# Reading the interface between a minibinder and a YbjN domain protein

The target, a YbjN domain-containing protein from Actinomycetota: MSEIWAEADRGILARQIDEWLATYKENNSLCLEVGRDPDDDMHWFVRMKGEEKEFTTVWLTLGQRTLQYETYVMPAPEENAESLYEQALRRNNKLVGAAFSIGIEDALFLRGELLIASVSEPELDRVLGTLYATVERHFPVLIRIGFASRFAS

The starting binder, an 80-residue miniprotein: KVEFSLESKTGKEAKKILRKAFKEKAKENGLPTGEKMFDDFLNYVYFFISDGKKEFESFDEAIDYALELLEKFVERLKRR

In silico complex, binder last:
Amino acid sequence: MSEIWAEADRGILARQIDEWLATYKENNSLCLEVGRDPDDDMHWFVRMKGEEKEFTTVWLTLGQRTLQYETYVMPAPEENAESLYEQALRRNNKLVGAAFSIGIEDALFLRGELLIASVSEPELDRVLGTLYATVERHFPVLIRIGFASRFAS
Amino acid sequence: KVEFSLESKTGKEAKKILRKAFKEKAKENGLPTGEKMFDDFLNYVYFFISDGKKEFESFDEAIDYALELLEKFVERLKRR
Repeated sequence: MSEIWAEADRGILARQIDEWLATYKENNSLCLEVGRDPDDDMHWFVRMKGEEKEFTTVWLTLGQRTLQYETYVMPAPEENAESLYEQALRRNNKLVGAAFSIGIEDALFLRGELLIASVSEPELDRVLGTLYATVERHFPVLIRIGFASRFAS
Repeated sequence: KVEFSLESKTGKEAKKILRKAFKEKAKENGLPTGEKMFDDFLNYVYFFISDGKKEFESFDEAIDYALELLEKFVERLKRR
């Protein structure tokens, strides 16, 4: 088999992701919206309603070798930044397939990736569930560190 | 009192207004205008409004506050 077929398989996989996300939305009452990024057809979003955080949007990017995923967790902390980022790093030790990282404007993101060969409907479902649950679990604690004064008053 | 929620009709109307403002402001400053950056901005806004349980006397007051947050968001992007 040739490398040319791997590139065609990316196009097929992208259309499969469309179908899997549509099914995910249909079967998950917390999922508010799914779709492709109108600005880049190898990007998708999945927006979910949260209890601890108002919403969690997962962005998916299909690259040459991986499906990358990320979600915005919280803005850059107003206070206790050293403690906030230390806690995020320590929590990374207990995460599987994802890690907290600093992104645009020093906001905290949760990111990970799958090898393309590992991408399947069950794996995508697992990734979405893991990111959602991880945000819901850690968000309330982390914001009380990085925005302590705001949530104390 | 106006509550800001993604699912409400008021929230959907606000999102439309904010998308237009975001794209204009980002373009004026030579910054990305795509939906991903807009979504990051929405996360920023909803954190301070909804997760922070901010309340407003009117829809216009809520929009004005969100537009102030847009200024801060764009300013922080330009720091790089």

The site spans a set of target strands bearing Arg47, Phe55, Trp59, Glu70, Tyr72 and Ile104, loops bearing Lys53, Glu54, Pro75 and Asp106, and a helical patch that includes Phe147, Arg150 and Phe151. The binder lays its second helix across this surface, flanked by its N-terminal loop and third helix.

Every structure and binding effect here is computed, not measured. Each design is made from, and compared with, the best so far, called the reference.

## 1. Y44V

What happens when the binder's Tyr44, in helix 2, shrinks to valine?

Prediction: Affinity is essentially unchanged. Tyrosine rests against the target's Pro75, whereas valine only grazes the target's Tyr72. The large ring appears dispensable, and the starting design remains the reference.

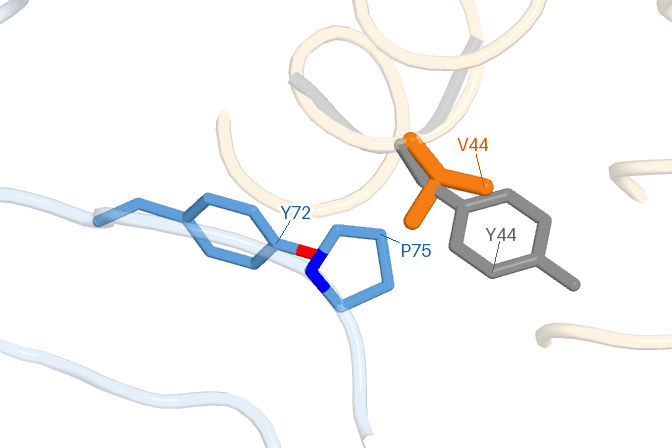
Y44V beside target Tyr72 and Pro75, with the old side chain gray, the new one orange and target residues blue. Only one of the repeated predictions is pictured each time, with dashes for its possible hydrogen bonds; the description keeps to bonds found in a majority of the models.

## 2. E7Y and K15Y

Do tyrosines in the binder's N-terminal loop and first helix make a difference?

Prediction: Binding stays about level, so neither is kept. Binder Tyr7 retains the contact with target Leu32 and adds Arg47 and Phe55. K15Y removes a positive charge near target Arg47 but makes no lasting contact. Lost contacts at binder Tyr46 and Leu77 may offset any benefit.

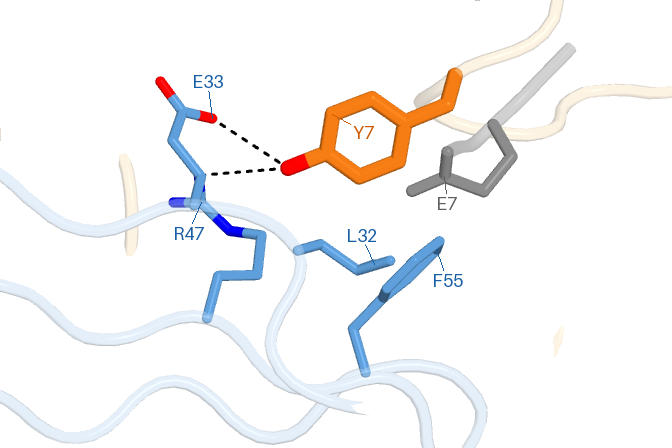
E7Y with target Leu32, Glu33, Arg47 and Phe55.

## 3. D39E and Y44L

What follows from a longer acid at binder position 39 and leucine at 44, both in helix 2?

Prediction: Affinity hardly moves, and the reference stands. Glutamate preserves the salt bridge to target Arg47, though it loses aspartate's hydrogen bond to Trp59 and contact with Thr57. Leucine meets target Pro75 as tyrosine does.

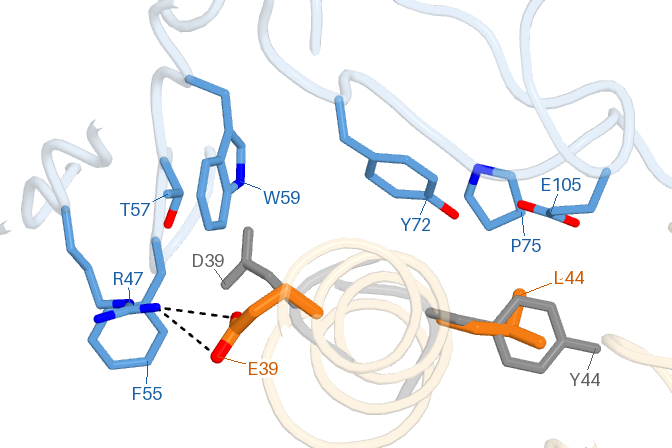
D39E and Y44L with target Arg47, Thr57, Trp59 and Pro75.

## 4. F48E

How does the binder respond to glutamate in place of Phe48 in helix 2?

Prediction: Affinity decreases, and the substitution is dropped. Phenylalanine lies against the target's Pro75, Phe147 and Arg150. Glutamate forms a salt bridge with Arg150 but leaves the other two. An exposed ion pair probably cannot repay the loss of buried nonpolar surface.

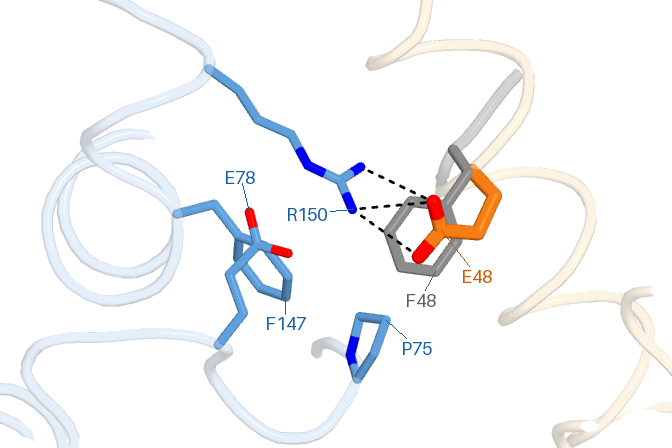
F48E with target Pro75, Glu78, Phe147 and Arg150.

## 5. R80L

And if the binder's final residue, Arg80, becomes leucine?

Prediction: Binding is impaired, so arginine stays. Leucine touches the target's Ile104 and Glu105 but gives up the salt bridge to Asp106. Here charge seems worth more than nonpolar contact, which makes sense beside an acidic loop.

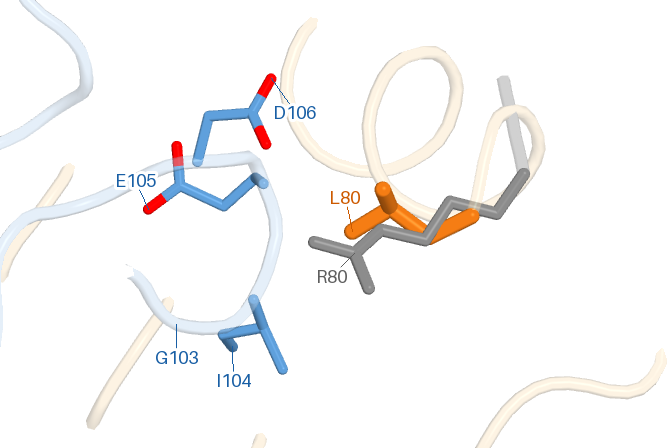
R80L with target Ile104, Glu105 and Asp106.

## 6. F48L and F73R

What comes of leucine at binder position 48 together with arginine at 73, in helix 3?

Prediction: The pair lowers affinity and is set aside. Leucine loses target Pro75 and Phe147, merely brushing Glu78 and Arg150. Binder Arg73 trades phenylalanine's contact with target Ile104 for a salt bridge to Glu105. Both give up aromatic packing, and either could be responsible.

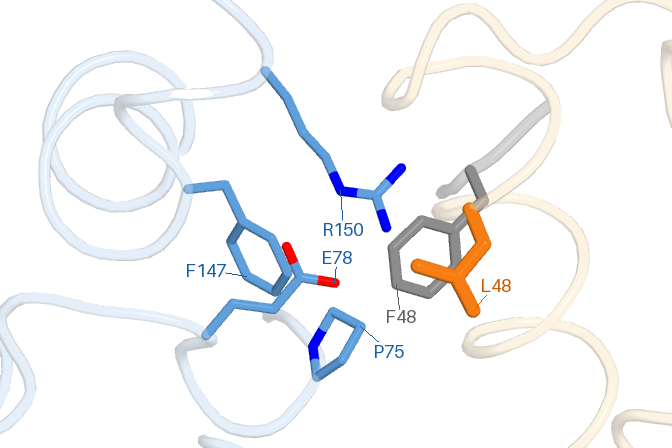
F48L with target Pro75, Glu78, Phe147 and Arg150.

## 7. L6N and K36R

How does the binder fare with asparagine at loop position 6 and arginine at 36, in helix 2?

Prediction: There is no clear change in affinity, and neither is retained. Binder Asn6 keeps target Phe55, leaves Arg47 and gains a backbone hydrogen bond to Glu54. Arginine repeats lysine's role, lying against target Trp59 and pairing with Glu70.

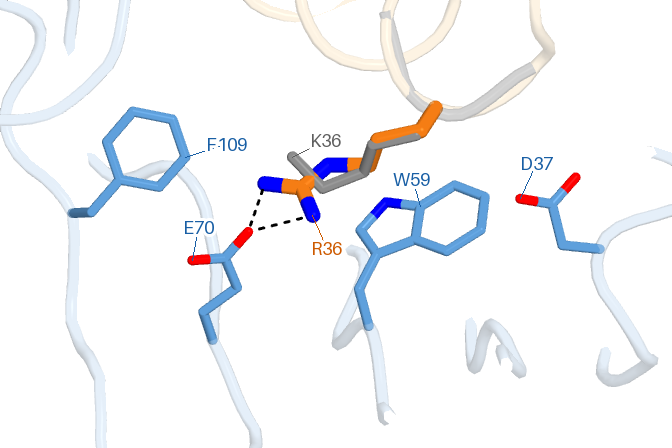
K36R with target Asp37, Trp59, Glu70 and Phe109.

## 8. R79Q

Does it matter if the binder's Arg79, in helix 3, loses its charge?

Prediction: Binding is much the same. Neither arginine nor glutamine holds a persistent contact with the target here, unlike the neighbouring binder Arg80. The reference is unchanged.

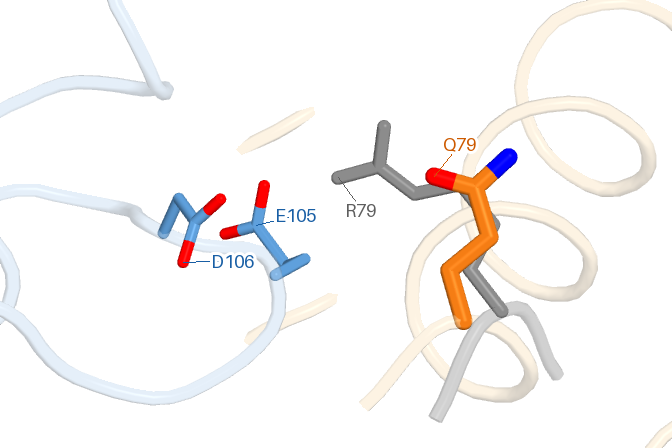
R79Q with target Glu105 and Asp106.

## 9. F4I and Y44F

What about isoleucine at binder loop position 4, with phenylalanine at 44?

Prediction: Affinity holds steady, and the pair is not adopted. Position 4 stays clear of the target either way. Binder Phe44 keeps target Pro75 and adds Glu105. The salt bridge from binder Asp39 to target Arg47 disappears without an evident net cost.

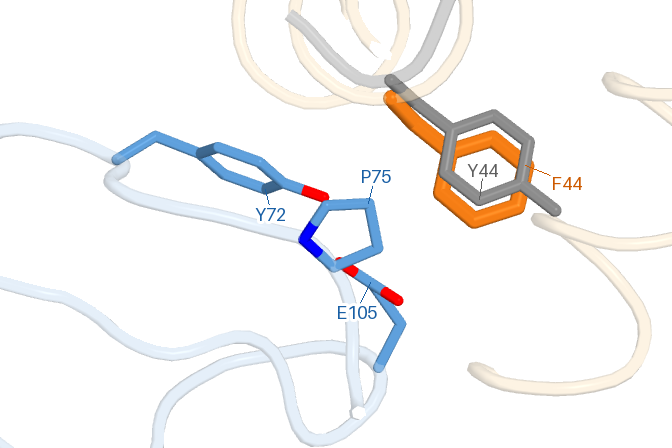
Y44F with target Tyr72, Pro75 and Glu105.

## 10. L6I

What happens when the binder's Leu6 is exchanged for its isomer, isoleucine?

Prediction: Affinity increases, and this design becomes the reference. Leucine touches target Arg47 and Phe55; isoleucine lies against Glu54 and Phe55, with a backbone hydrogen bond to Glu54. Binder Ser5 also bonds to target Glu54, binder Glu7 reaches target Lys49, and binder Lys15 pairs with target Glu33.

Asn6 makes the same backbone bond in design 7 without a net gain, so that bond is unlikely to be the whole reason. The β-branched side chain may settle the entire loop against the target.

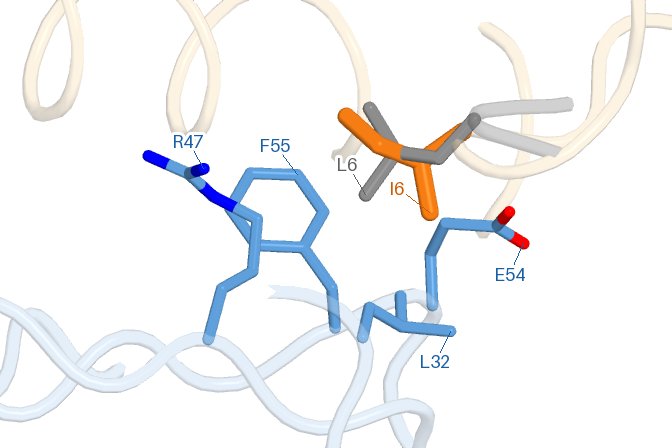
L6I with target Leu32, Arg47, Glu54 and Phe55.

## 11. F48Y

Does adding a hydroxyl to the binder's Phe48 alter anything?

Prediction: Binding is about equal to the reference, which keeps phenylalanine. Tyrosine loses target Phe147 but still covers Pro75 and Arg150, and hydrogen-bonds to Glu78. Unlike glutamate and leucine, it preserves the flat ring that seems to suit this spot.

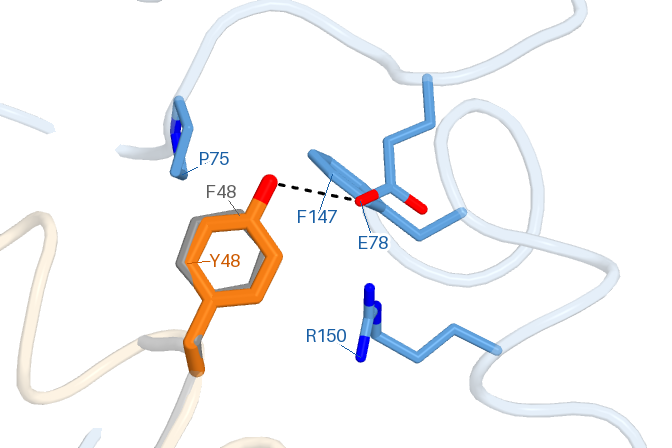
F48Y with target Pro75, Glu78, Phe147 and Arg150.

## 12. N43F and L77Y

What is the effect of aromatic rings at binder positions 43, in helix 2, and 77, in helix 3?

Prediction: Affinity decreases sharply, and both are discarded. Binder Phe43 keeps target Phe55 and Tyr72 and adds Thr57, but cannot make asparagine's hydrogen bond to Lys53. Binder Tyr77 touches target Ile104 as leucine does. The N-terminal loop also loses hold of target Glu54, suggesting that added bulk shifts the binder, though the two effects cannot be separated.

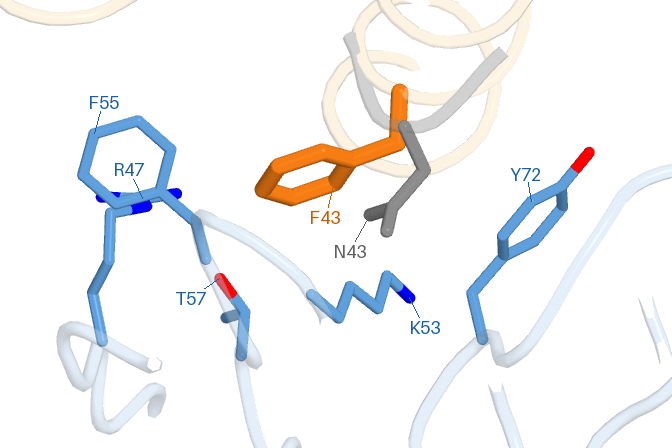
N43F with target Lys53, Phe55, Thr57 and Tyr72.

## 13. D39E and F48T

How does glutamate at binder position 39 combine with threonine at 48?

Prediction: Binding is severely impaired, and the reference stands. The binder cannot be placed reliably, so no new contacts can be read. D39E is tolerated in design 3, which casts suspicion on the small threonine replacing a ring, without proving it responsible.

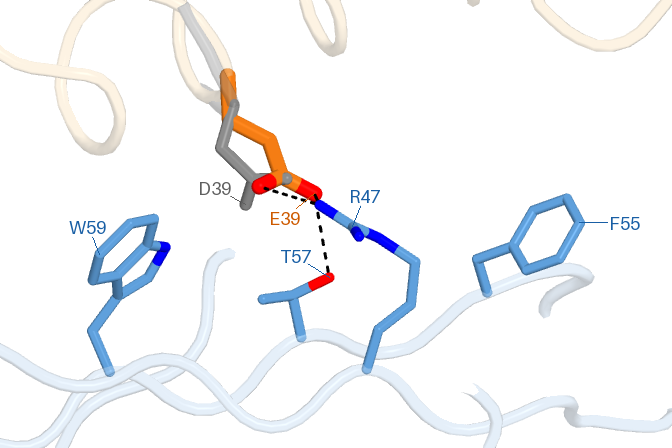
D39E with target Arg47, Phe55, Thr57 and Trp59.

## 14. F48M

What does methionine do at binder position 48?

Prediction: Affinity falls steeply, so phenylalanine stays. Methionine loses target Pro75 and only skims Glu78, Phe147 and Arg150, while binder Ile6 lets go of target Glu54. This lone substitution suggests that hydrophobicity is not enough: a flexible chain replaces a rigid ring poorly.

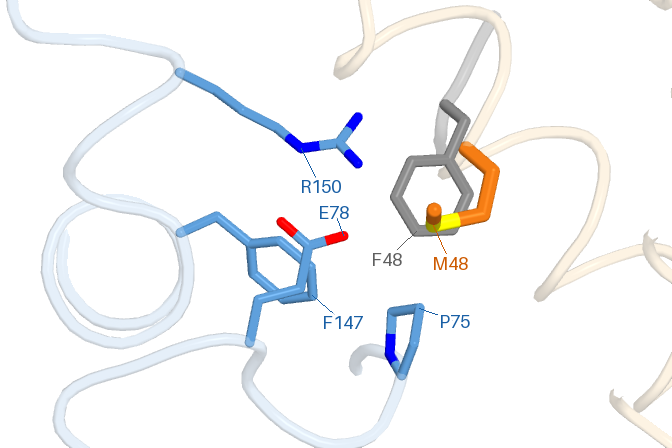
F48M with target Pro75, Glu78, Phe147 and Arg150.

## 15. N43Y and Y44S

Suppose binder position 43 grows to tyrosine while 44 shrinks to serine: what then?

Prediction: The pair greatly impairs binding and is not kept. Binder Tyr43 hydrogen-bonds to target Arg47, abandoning Lys53 and Tyr72, and binder Ser44 touches target Tyr72 instead of Pro75. As in design 12, a ring at 43 accompanies loss of the loop's bonds to target Glu54. That implicates position 43, although serine may contribute.

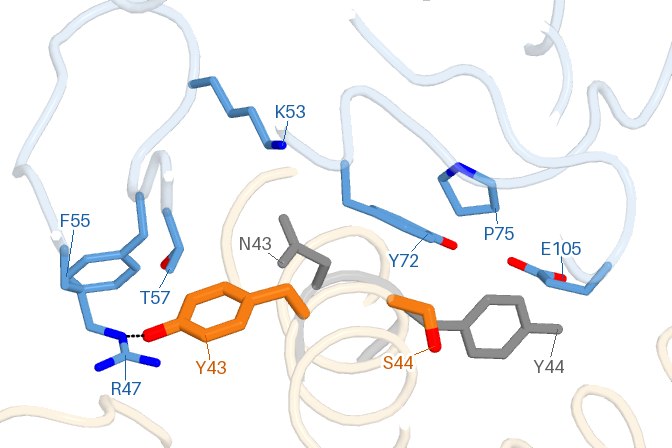
N43Y and Y44S with target Arg47, Lys53, Phe55, Tyr72 and Pro75.

## 16. K36V and L77I

How do β-branched residues behave at binder positions 36 and 77?

Prediction: Affinity drops by a large margin, and the reference is retained. Valine still touches target Trp59 but loses lysine's salt bridge to Glu70. Isoleucine keeps target Ile104 and adds Glu105. Leaving Glu70 without its partner is a plausible cost, as is β-branching within helices, but neither substitution is tested alone.

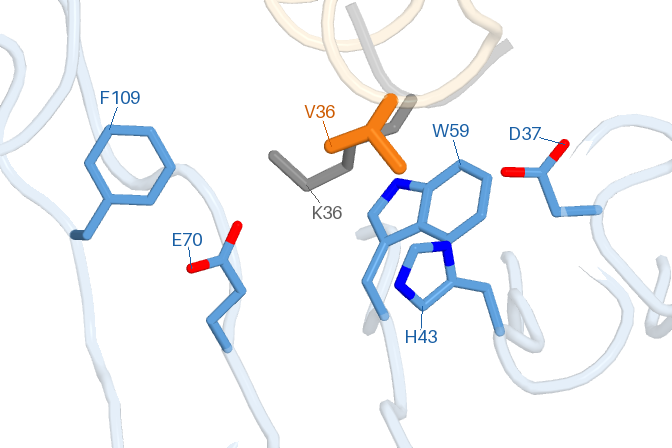
K36V with target His43, Trp59, Glu70 and Phe109.

## 17. K36H

What changes with histidine at binder position 36?

Prediction: Affinity is about the same, and lysine remains. Histidine lies against target Trp59 and replaces the salt bridge with hydrogen bonds to Glu70 and His43. A polar partner for Glu70 may therefore suffice, without a full charge.

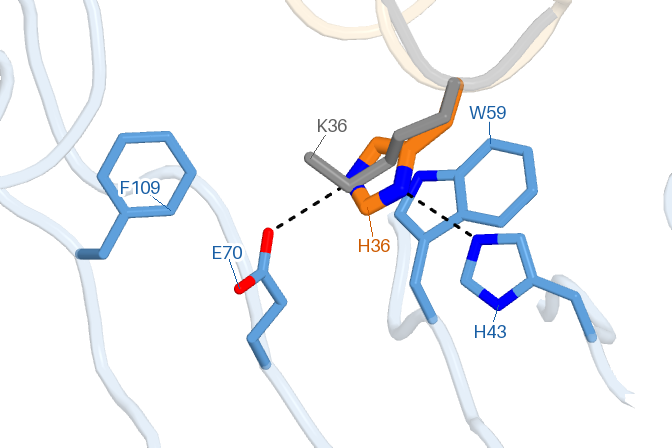
K36H with target His43, Trp59, Glu70 and Phe109.

## 18. D40Y and D51I

What results when two aspartates in the binder's helix 2 become tyrosine and isoleucine?

Prediction: Binding improves, and this design becomes the reference. Binder Tyr40 keeps the contacts with target Tyr72, Ile104 and Phe109 and adds a hydrogen bond to Glu70, from which binder Lys36 withdraws. Binder Ile51 gives up target Lys53, Phe139 and a bond to the Glu54 backbone, and settles against Phe147, Arg150 and Phe151. Both remove a charge from largely nonpolar surroundings, a likely benefit, but their shares are unknown.

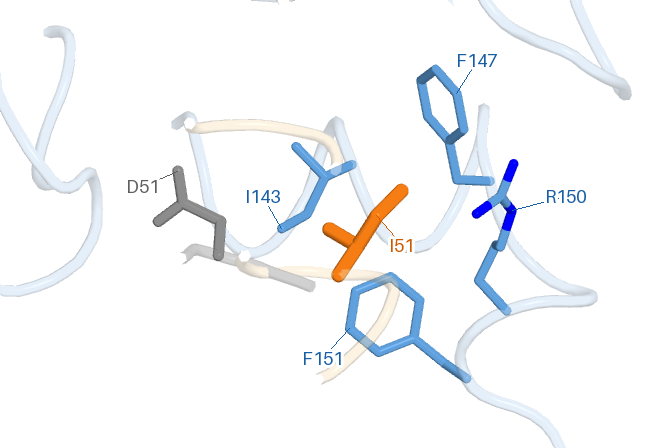
D51I with target Ile143, Phe147, Arg150 and Phe151, the earlier binder superimposed on the new pose.

## What does this target want from a binder?

The best design carries L6I, D40Y and D51I. Its interface is modelled with confidence, and its predicted affinity is far above that of the starting design.

Its sequence: KVEFSIESKTGKEAKKILRKAFKEKAKENGLPTGEKMFDYFLNYVYFFISIGKKEFESFDEAIDYALELLEKFVERLKRR

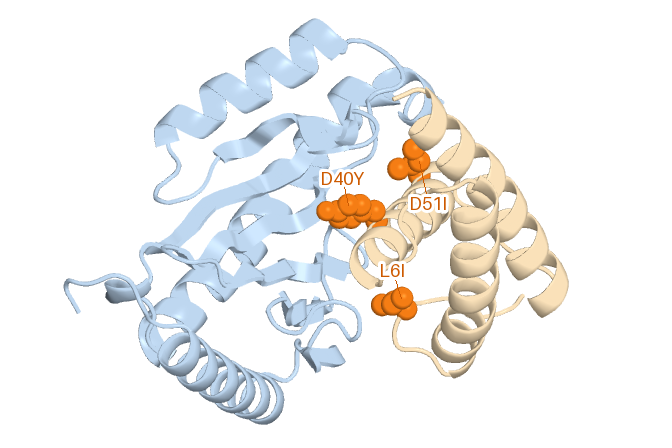
The final complex, with the target pale blue, the binder pale orange and side chains that differ from the start as orange spheres.

The predictions favor nonpolar cover for the target's Pro75 and helical patch, supplied by binder Phe47, Phe48 and Ile51. Position 48 has the firmest evidence: phenylalanine or tyrosine serves, and every design with a nonaromatic residue there is predicted to bind less well. Binder Tyr40, favored jointly with Ile51, offers a ring to the target's strands and a hydroxyl to Glu70. Isoleucine is preferred at binder position 6, beside target Glu54 and Phe55.

Among polar contacts, the predictions favor binder Arg80 opposite target Asp106, and lysine, arginine or histidine at binder position 36, near target Trp59 and Glu70. Binder Asp39 faces target Arg47, and glutamate can stand in for it. Binder position 44 accepts several hydrophobic side chains, while 4 and 79 are indifferent to the changes tried.

The predictions argue against trading the ring at 48 for a salt bridge, or the salt bridge at 80 for nonpolar contact. More tentatively, because these substitutions come only in pairs, they discourage rings in place of binder Asn43, valine at 36, and replacement of binder Phe73 or Leu77.